Mutations in a minibinder against a BrnT family toxin

The target was a BrnT family toxin from the Terrabacteria group.

Target sequence: MEFEWDPAKDALNIEKHGIAFEDAEDVFADPERLAEDSTKPEFGEERRRAIGRLGPNVVTVVFTDRNGRRRIISARRADKHERARYDERSETPT

Starting binder sequence: MTKEEVLKAIDFFIKFAKENNIDDRVITFLTRVKKLLVEKKDDSLRYAYAYLTGAYYLMRKSGISEENLKILEEIAEYLKEKKKSQ

Predicted complex (target, then binder):
């Protein structure tokens, strides 16, 4: 998978959230990640969300796919509801 | 480039961005690069490279000279090479 992004948004994401888009790529390597389709065609591109691990954290990445490339739009720590959904889906009840 | 040359060039571009009313984010990002180079904390060079690249992108969109863009590219290469050697 080839990744791309707007470099100014990457810098802003570090400033706001402490997450570089380069590091956020790890979410897509998480086999237990949650994929959520959040289609908003009003802006011409479908935006999707992935919730997955980045090191010790669970992170939500907003992205779009076009022409075989994955464009990262934003990355932030998952909120409590997103984290709970990730933990529930990634665990097998005993 | 040397670290001293890089810091001097960053100061030049901060002043340039102020004088030409370029996107305020350029000033923020370049100020961050300068601070991270001086402080030399762990992982600081990865963030400095990202901030520099963001500033470069915004400067390119504002249509600054190719000569100035090349200097910014040299700064980016300096940060990229320092990042790799850590």
């Amino acid at each position: 998978m080839e990744f791309e992004w707007d470099p100014a948004k990457d810098a802003l994401n570090i400033e706001k959230h402490g997450i570089a888009f380069e590091d956020a790529e790890d979410v897509f390597a998480d086999p237990e990640r949650l994929a959520e389709d959040s289609t908003k065609p009003e802006f011409g591109e479908e935006r999707r969300r992935a919730i997955g691990r980045l090191g010790p954290n669970v992170v939500t990445v907003v992205f779009t796919d076009r022409n075989g490339r994955r464009r990262i739009i934003s990355a932030r720590r998952a909120d409590k509801h997103e984290r709970a959904r990730y933990d529930e889906r990634s665990e097998t009840p005993t | 480039m040397t670290k001293e040359e890089v810091l001097k060039a960053i100061d030049f571009f901060i002043k340039f961005a102020k004088e030409n009313n370029i996107d305020d984010r350029v000033i923020t990002f370049l100020t961050r690069v300068k601070k991270l180079l001086v402080e030399k904390k762990d992982d600081s060079l990865r963030y400095a490279y990202a901030y520099l690249t963001g500033a470069y992108y915004l400067m390119r969109k504002s249509g600054i000279s190719e000569e100035n863009l090349k200097i910014l590219e040299e700064i980016a290469e300096y940060l990229k090479e320092k990042k790799k050697s850590q």

All structures and binding outcomes described here were computed, not measured.

1. With N21G, I22L, Y51F and T53Q, the complex was likely tighter than with the starting binder. On binder helix 3, Tyr51 had packed against target Ala11 and Ile14 and hydrogen-bonded to Glu15; Phe51, lacking the hydroxyl, packed against all three. Gln53 only grazed target Pro7, where threonine had packed, and binder Lys83 lost its salt bridge to target Glu22. Loop positions 21 and 22 made no lasting contact. No single mutation could be credited, and all four went into the working design.

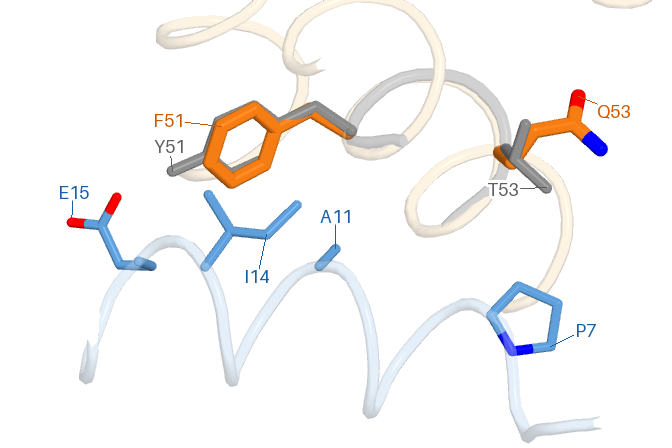
Y51F and T53Q beside target Pro7, Ala11, Ile14 and Glu15, with old side chains gray, new ones orange and target residues blue. Dashes in these pictures mark polar contacts in a single prediction; only those that persist from model to model count as bonds in the text.

2. Judged against the working design, Q53R and G54I greatly diminished predicted binding, and the binder could not be placed reliably. Gly54, on helix 3, had lain just against target Pro7, Ala8 and Ala11. A branched side chain probably had no room there, although the arginine near target Pro7 may have contributed.

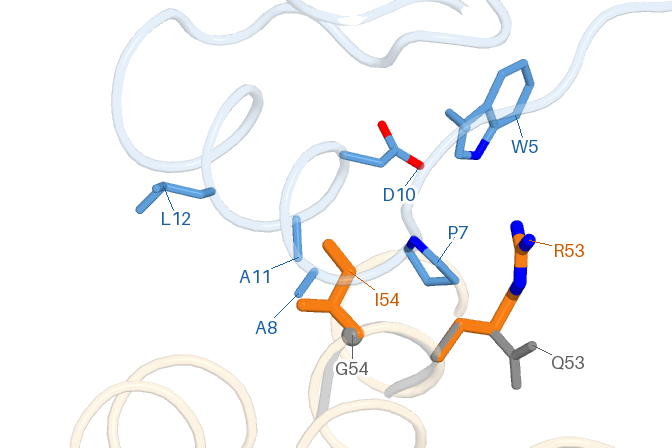
G54I and Q53R laid onto the earlier pose, near target Pro7, Ala8 and Ala11.

3. Next came L58Y, which sharply reduced predicted binding. Leu58, on helix 3, had rested on target Ala8, whereas tyrosine gave no dependable binding geometry. The longer, rigid ring with its polar tip probably fitted poorly against that small methyl group.

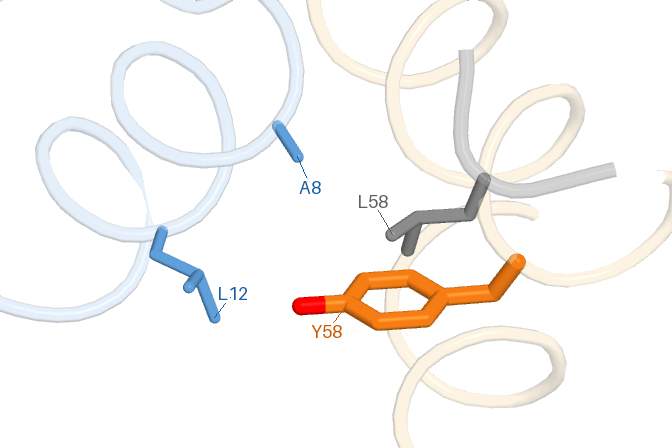
L58Y with target Ala8 and Leu12.

4. For the R46H variant, the interface was predicted to bind worse. The salt bridge from Arg46, on helix 3, to target Asp23 became a hydrogen bond. Histidine is shorter and mostly neutral, so it was presumably a poorer partner for the carboxylate. Binder Lys83 regained its bridge to target Glu22 without making up the loss.

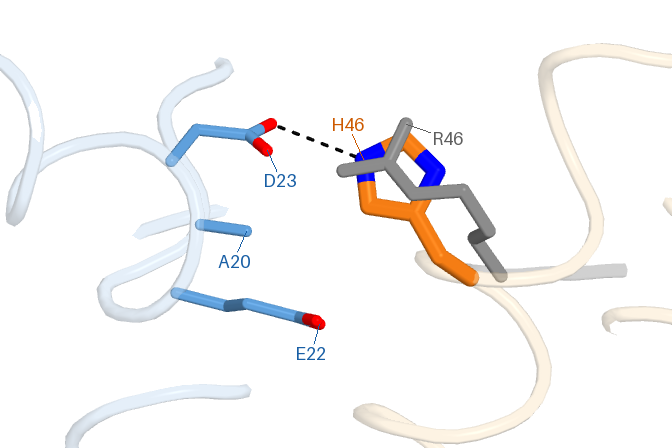
R46H with target Ala20, Glu22 and Asp23.

5. Adding F29I and Q53E was expected to make binding far weaker, and no convincing complex emerged. Phe29, on helix 2, had covered target Ala8, Ala11 and Leu12, a nonpolar patch that isoleucine may have been too small to span. The new charge at position 53, near target Pro7, was another possible cause.

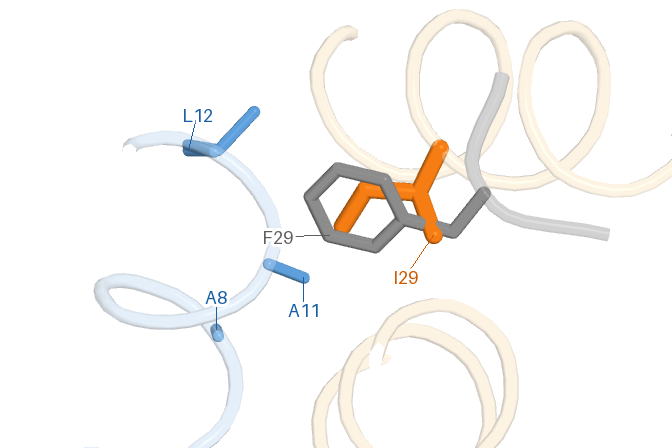
F29I with target Ala8, Ala11 and Leu12.

6. When K40N was introduced, the modelled complex was tighter. Neither lysine nor asparagine at this loop position touched the target consistently, so the contacts did not explain the gain. K40N joined the working design.

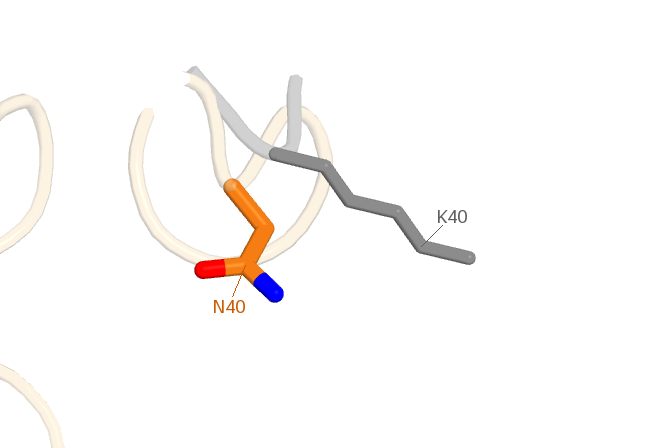
K40N, with no target residue close enough to draw.

7. The complex bearing T28N and F51Y was likely much looser than that of the working design. On helix 2, Asn28 lost threonine's light touch on target Glu15. Tyr51 packed against target Ala11, Ile14 and Glu15 as phenylalanine had, but without its original hydrogen bond, so an unsatisfied hydroxyl may have been costly. New contacts from binder Arg25 to target Leu12 and binder Lys83 to target Glu22 did not compensate.

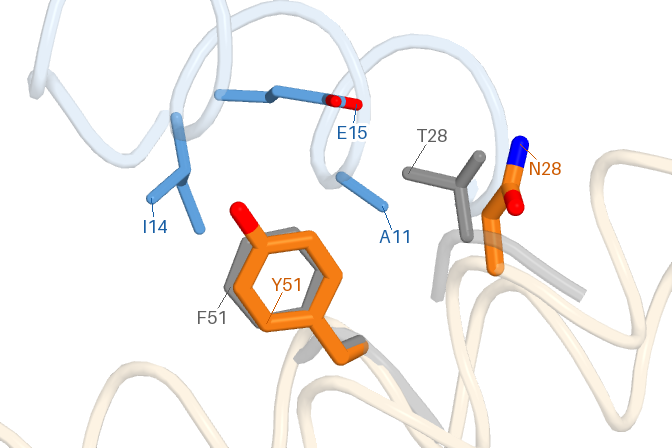
F51Y and T28N with target Ala11, Ile14 and Glu15.

8. Relative to the working design, R25K, F29Y, Y47L and Y57N conferred much poorer predicted binding, with no settled placement. Arg25 had brushed target Ala8 from helix 2, while on helix 3 Tyr47 had lain against target Ile14 and Ala20, and Tyr57 against target Asp6 and Pro7. A hydroxyl on the nonpolar patch beneath binder Phe29 was one plausible problem, but the effects could not be separated.

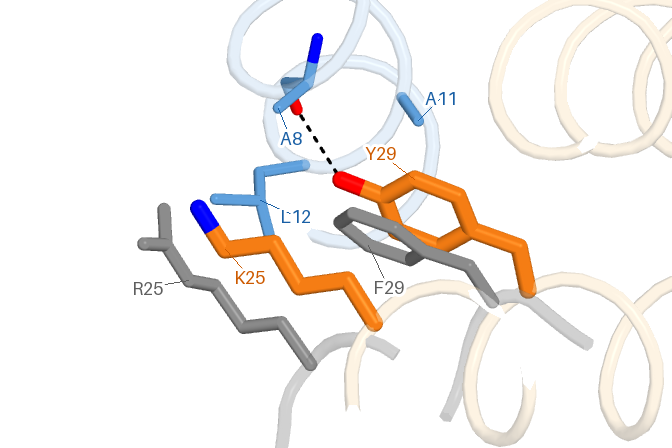
F29Y and R25K with target Ala8, Ala11 and Leu12.

9. Here F29H, R32L, F51V and Y57H were examined. Computed binding fell steeply, and the binder's position became uncertain. Leucine could not keep the salt bridge from Arg32, on helix 2, to target Glu15. The other mutations replaced rings that had packed along the target from Asp6 to Glu15 with smaller or more polar groups, probably compounding the loss.

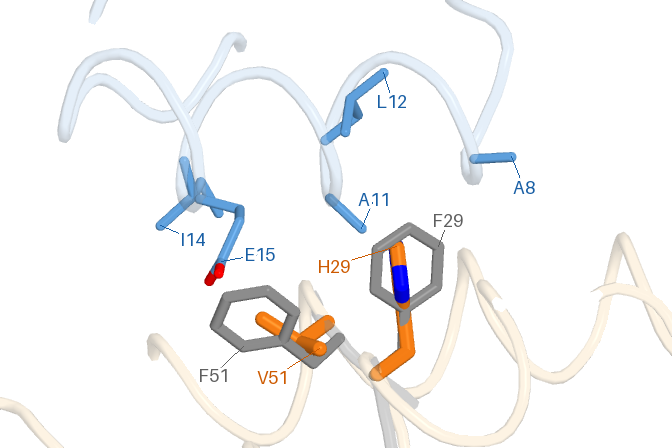
F29H and F51V laid onto the earlier pose, near target Ala8, Ala11, Leu12, Ile14 and Glu15.

10. The variant with F16L, R25N, L36I and Y47F was predicted to bind about the same and was not kept. Phe47 still packed against target Ile14 and Ala20, suggesting that the hydroxyl was dispensable. Asn25 grazed target Leu12 instead of Ala8, and positions 16 and 36 stayed off the interface. Among other shifts, target Ala8 traded binder Phe29 for Tyr57, and binder Phe51 lost its packing against target Glu15.

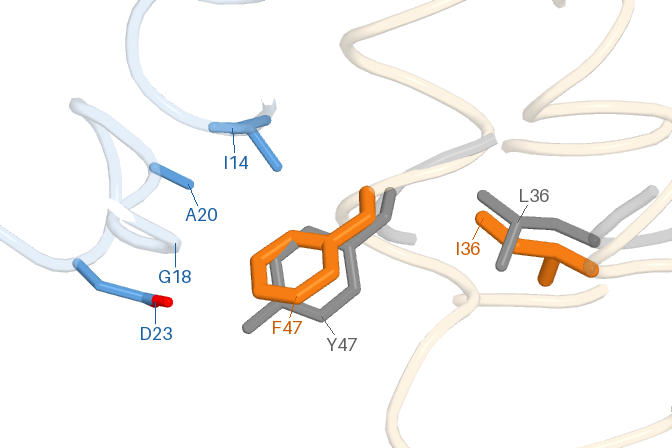
Y47F and L36I with target Ile14, Gly18, Ala20 and Asp23.

11. Adding F29V, A50L, G54F and L58V was expected to weaken binding greatly, and it left no reliable docking. Ala50 and Gly54 had both skimmed target Pro7 and Ala11, so bulk there may have pushed binder helix 3 away. The valines also offered less surface where Phe29 and Leu58 had met target Ala8.

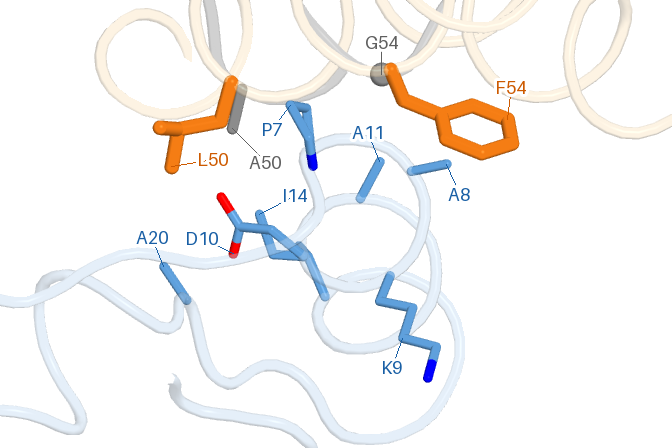
A50L and G54F laid onto the earlier pose, near target Pro7, Ala8, Asp10, Ala11 and Ile14.

12. When R25H, F29Y, R46H and F51M were introduced, the predicted complex was far weaker and poorly defined. R46H had already been unfavorable alone, giving up the salt bridge to target Asp23. Altering both phenylalanines that converged on target Ala11 may have added to the damage.

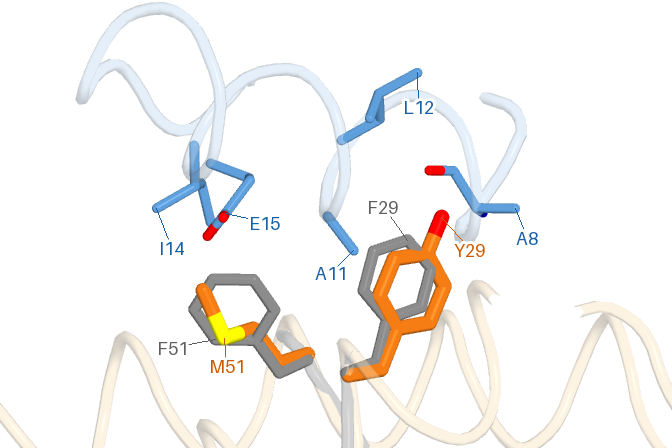
F29Y and F51M laid onto the earlier pose, near target Ala11, Leu12, Ile14 and Glu15.

13. With R46E and Y57H, the complex was likely much looser, and its geometry was unresolved. Glutamate put a negative charge where Arg46 had paired with target Asp23, next to Glu22, making repulsion a reasonable explanation. The effect of replacing Tyr57 over target Asp6 and Pro7 was not isolated.

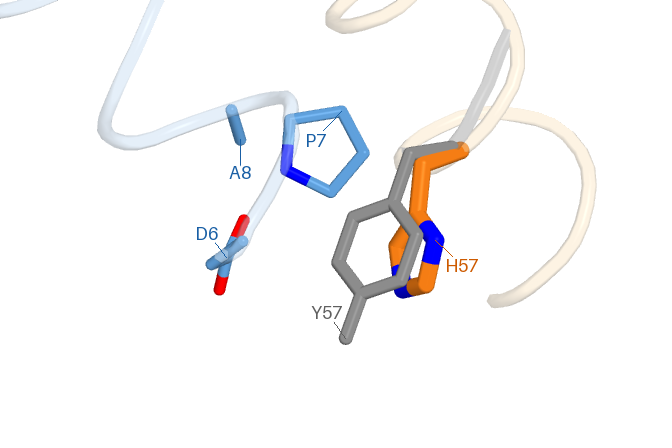
Y57H laid onto the earlier pose, near target Asp6, Pro7 and Ala8.

14. Against the working design, F29L, R46Y, A50P and F51N greatly diminished predicted binding and gave no trustworthy arrangement. They removed both rings over target Ala11 and the charge facing target Asp23. Proline, which lacks a backbone amide hydrogen, may also have distorted binder helix 3.

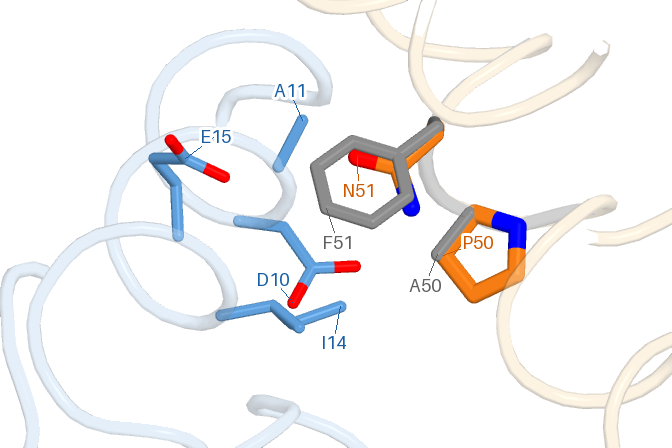
A50P and F51N laid onto the earlier pose, near target Asp10, Ala11, Ile14 and Glu15.

15. R25E and G54K were examined together. Predicted binding dropped sharply, and the binder found no definite seat. Both original residues had only brushed the target, Arg25 at Ala8 and Gly54 at Pro7, Ala8 and Ala11. As in designs 2 and 11, crowding at position 54 was plausible, though it was never mutated alone.

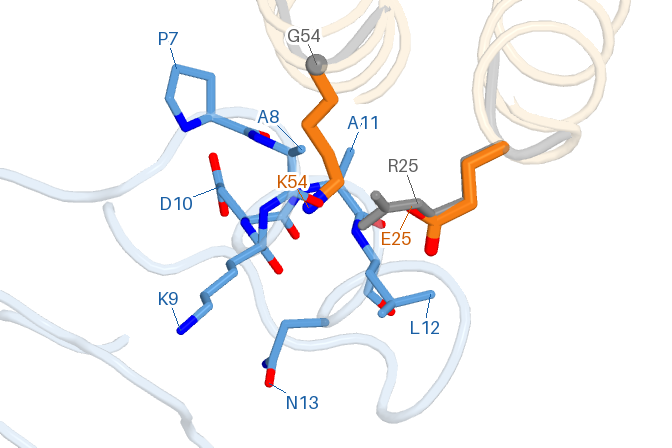
G54K and R25E laid onto the earlier pose, near target Pro7 through Asn13.

16. For the F51V variant, the interface was predicted to bind far worse. Valine retained packing against target Ala11 and Ile14 but no longer reached Glu15. Being hydrophobic was apparently not enough: the ring's breadth probably mattered, and a β-branched residue is also less comfortable in a helix.

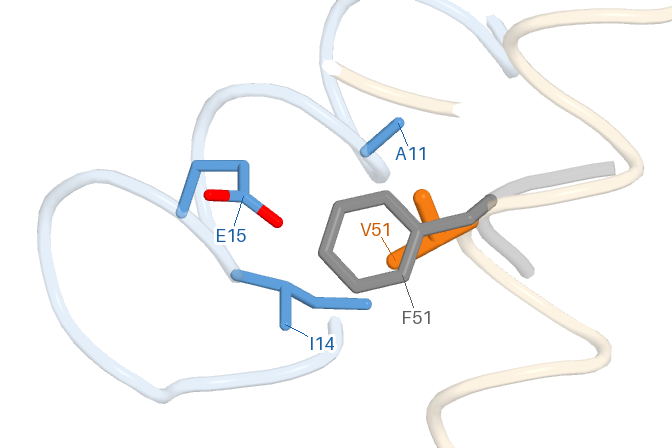
F51V with target Ala11, Ile14 and Glu15.

17. Adding Y47L and Y57A was expected to make binding tighter. Leu47 held on to target Ile14 but not Ala20, and Ala57 to target Pro7 but not Asp6. Binder Thr28 now packed against target Glu15, while binder Phe29 left target Ala8. Trimming the tyrosines may have let the helices settle better, although the contacts did not clearly explain the gain. Both mutations entered the working design.

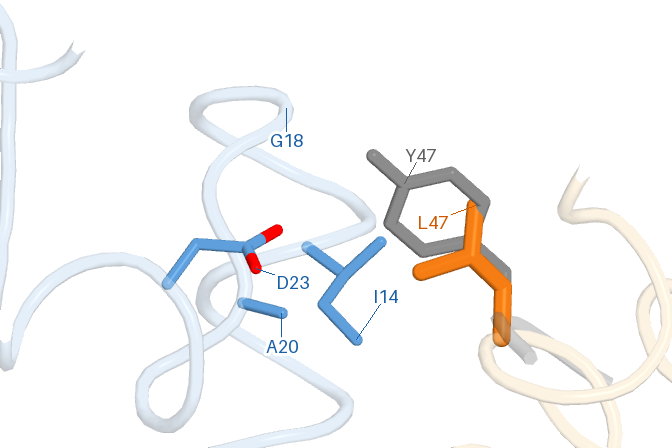
Y47L with target Ile14, Gly18, Ala20 and Asp23.

18. When K41Q, S44K, M59L and I64V were introduced, the modelled complex was far weaker. Positions 41 and 64 lay in loops and 44 and 59 in helix 3, and none engaged the target steadily before or after. The contacts offered no explanation; an effect on the binder's own fold was possible.

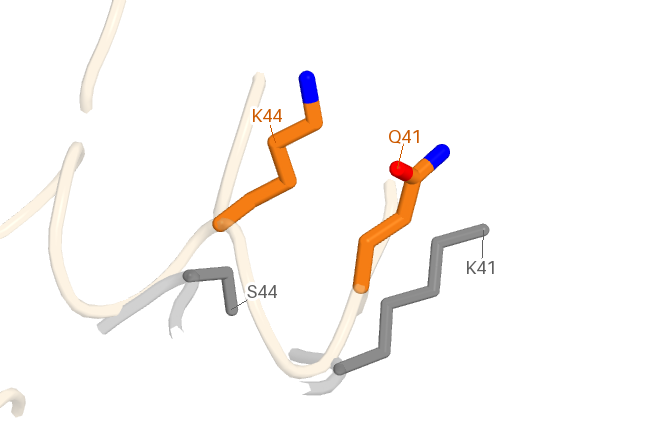
K41Q and S44K, with no target residue close enough to draw.

19. The complex bearing R25N was likely about as tight as that of the working design. Arginine and asparagine each only grazed target Leu12, suggesting that this helix 2 position contributed little. The mutation was not kept.

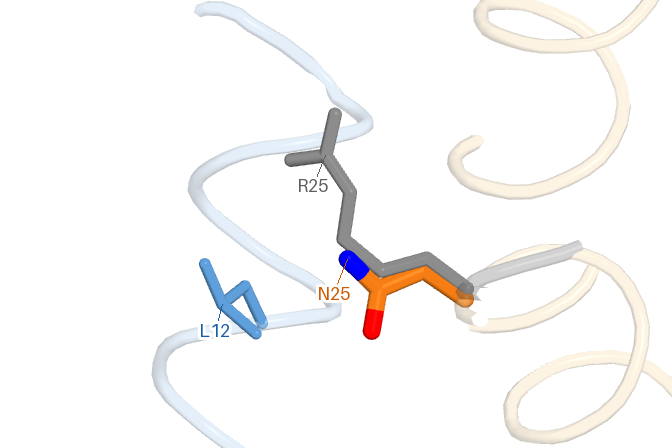
R25N with target Leu12.

The best binder was design 17, carrying N21G, I22L, K40N, Y47L, Y51F, T53Q and Y57A. Its interface was modelled with confidence, and it was predicted to bind far better than the starting binder.

Final sequence: MTKEEVLKAIDFFIKFAKENGLDDRVITFLTRVKKLLVENKDDSLRLAYAFLQGAYALMRKSGISEENLKILEEIAEYLKEKKKSQ

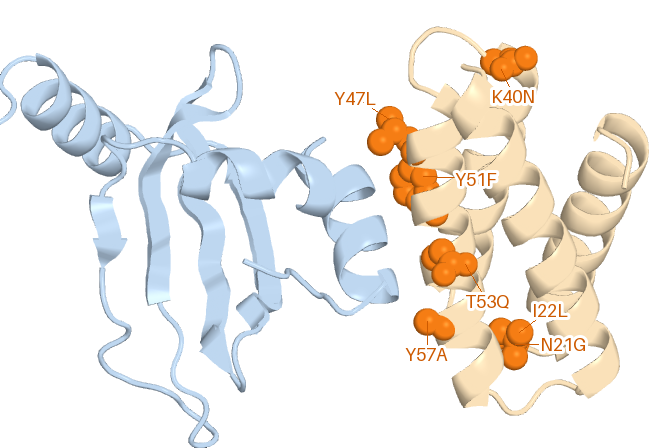
The final complex, with the target pale blue, the binder pale orange and side chains that differ from the start as orange spheres.

The predictions favored a binder whose helices 2 and 3 covered the nonpolar helical face formed by target Pro7, Ala8, Ala11, Leu12 and Ile14. That meant phenylalanine at binder position 29 over target Ala11 and Leu12, phenylalanine at 51 over target Ala11, Ile14 and Glu15, and leucine at 58 on target Ala8. Long, positive side chains suited the neighboring acids: in the final model binder Arg32 paired with target Glu15, on which binder Thr28 also packed, and binder Arg46 with target Glu22 and Asp23. Single mutations supported the choices at 46, 51 and 58; the case for 29 and 32 rested on contacts and combined mutations.

The predictions also favored leucine at 47 together with alanine at 57 over the two tyrosines, asparagine at 40 for reasons the contacts did not reveal, and probably very small residues at 50 and 54. They argued against valine at 51, tyrosine at 58 and losing the charge at 46, and more tentatively against replacing Phe29 or adding bulk where helix 3 ran close to the target.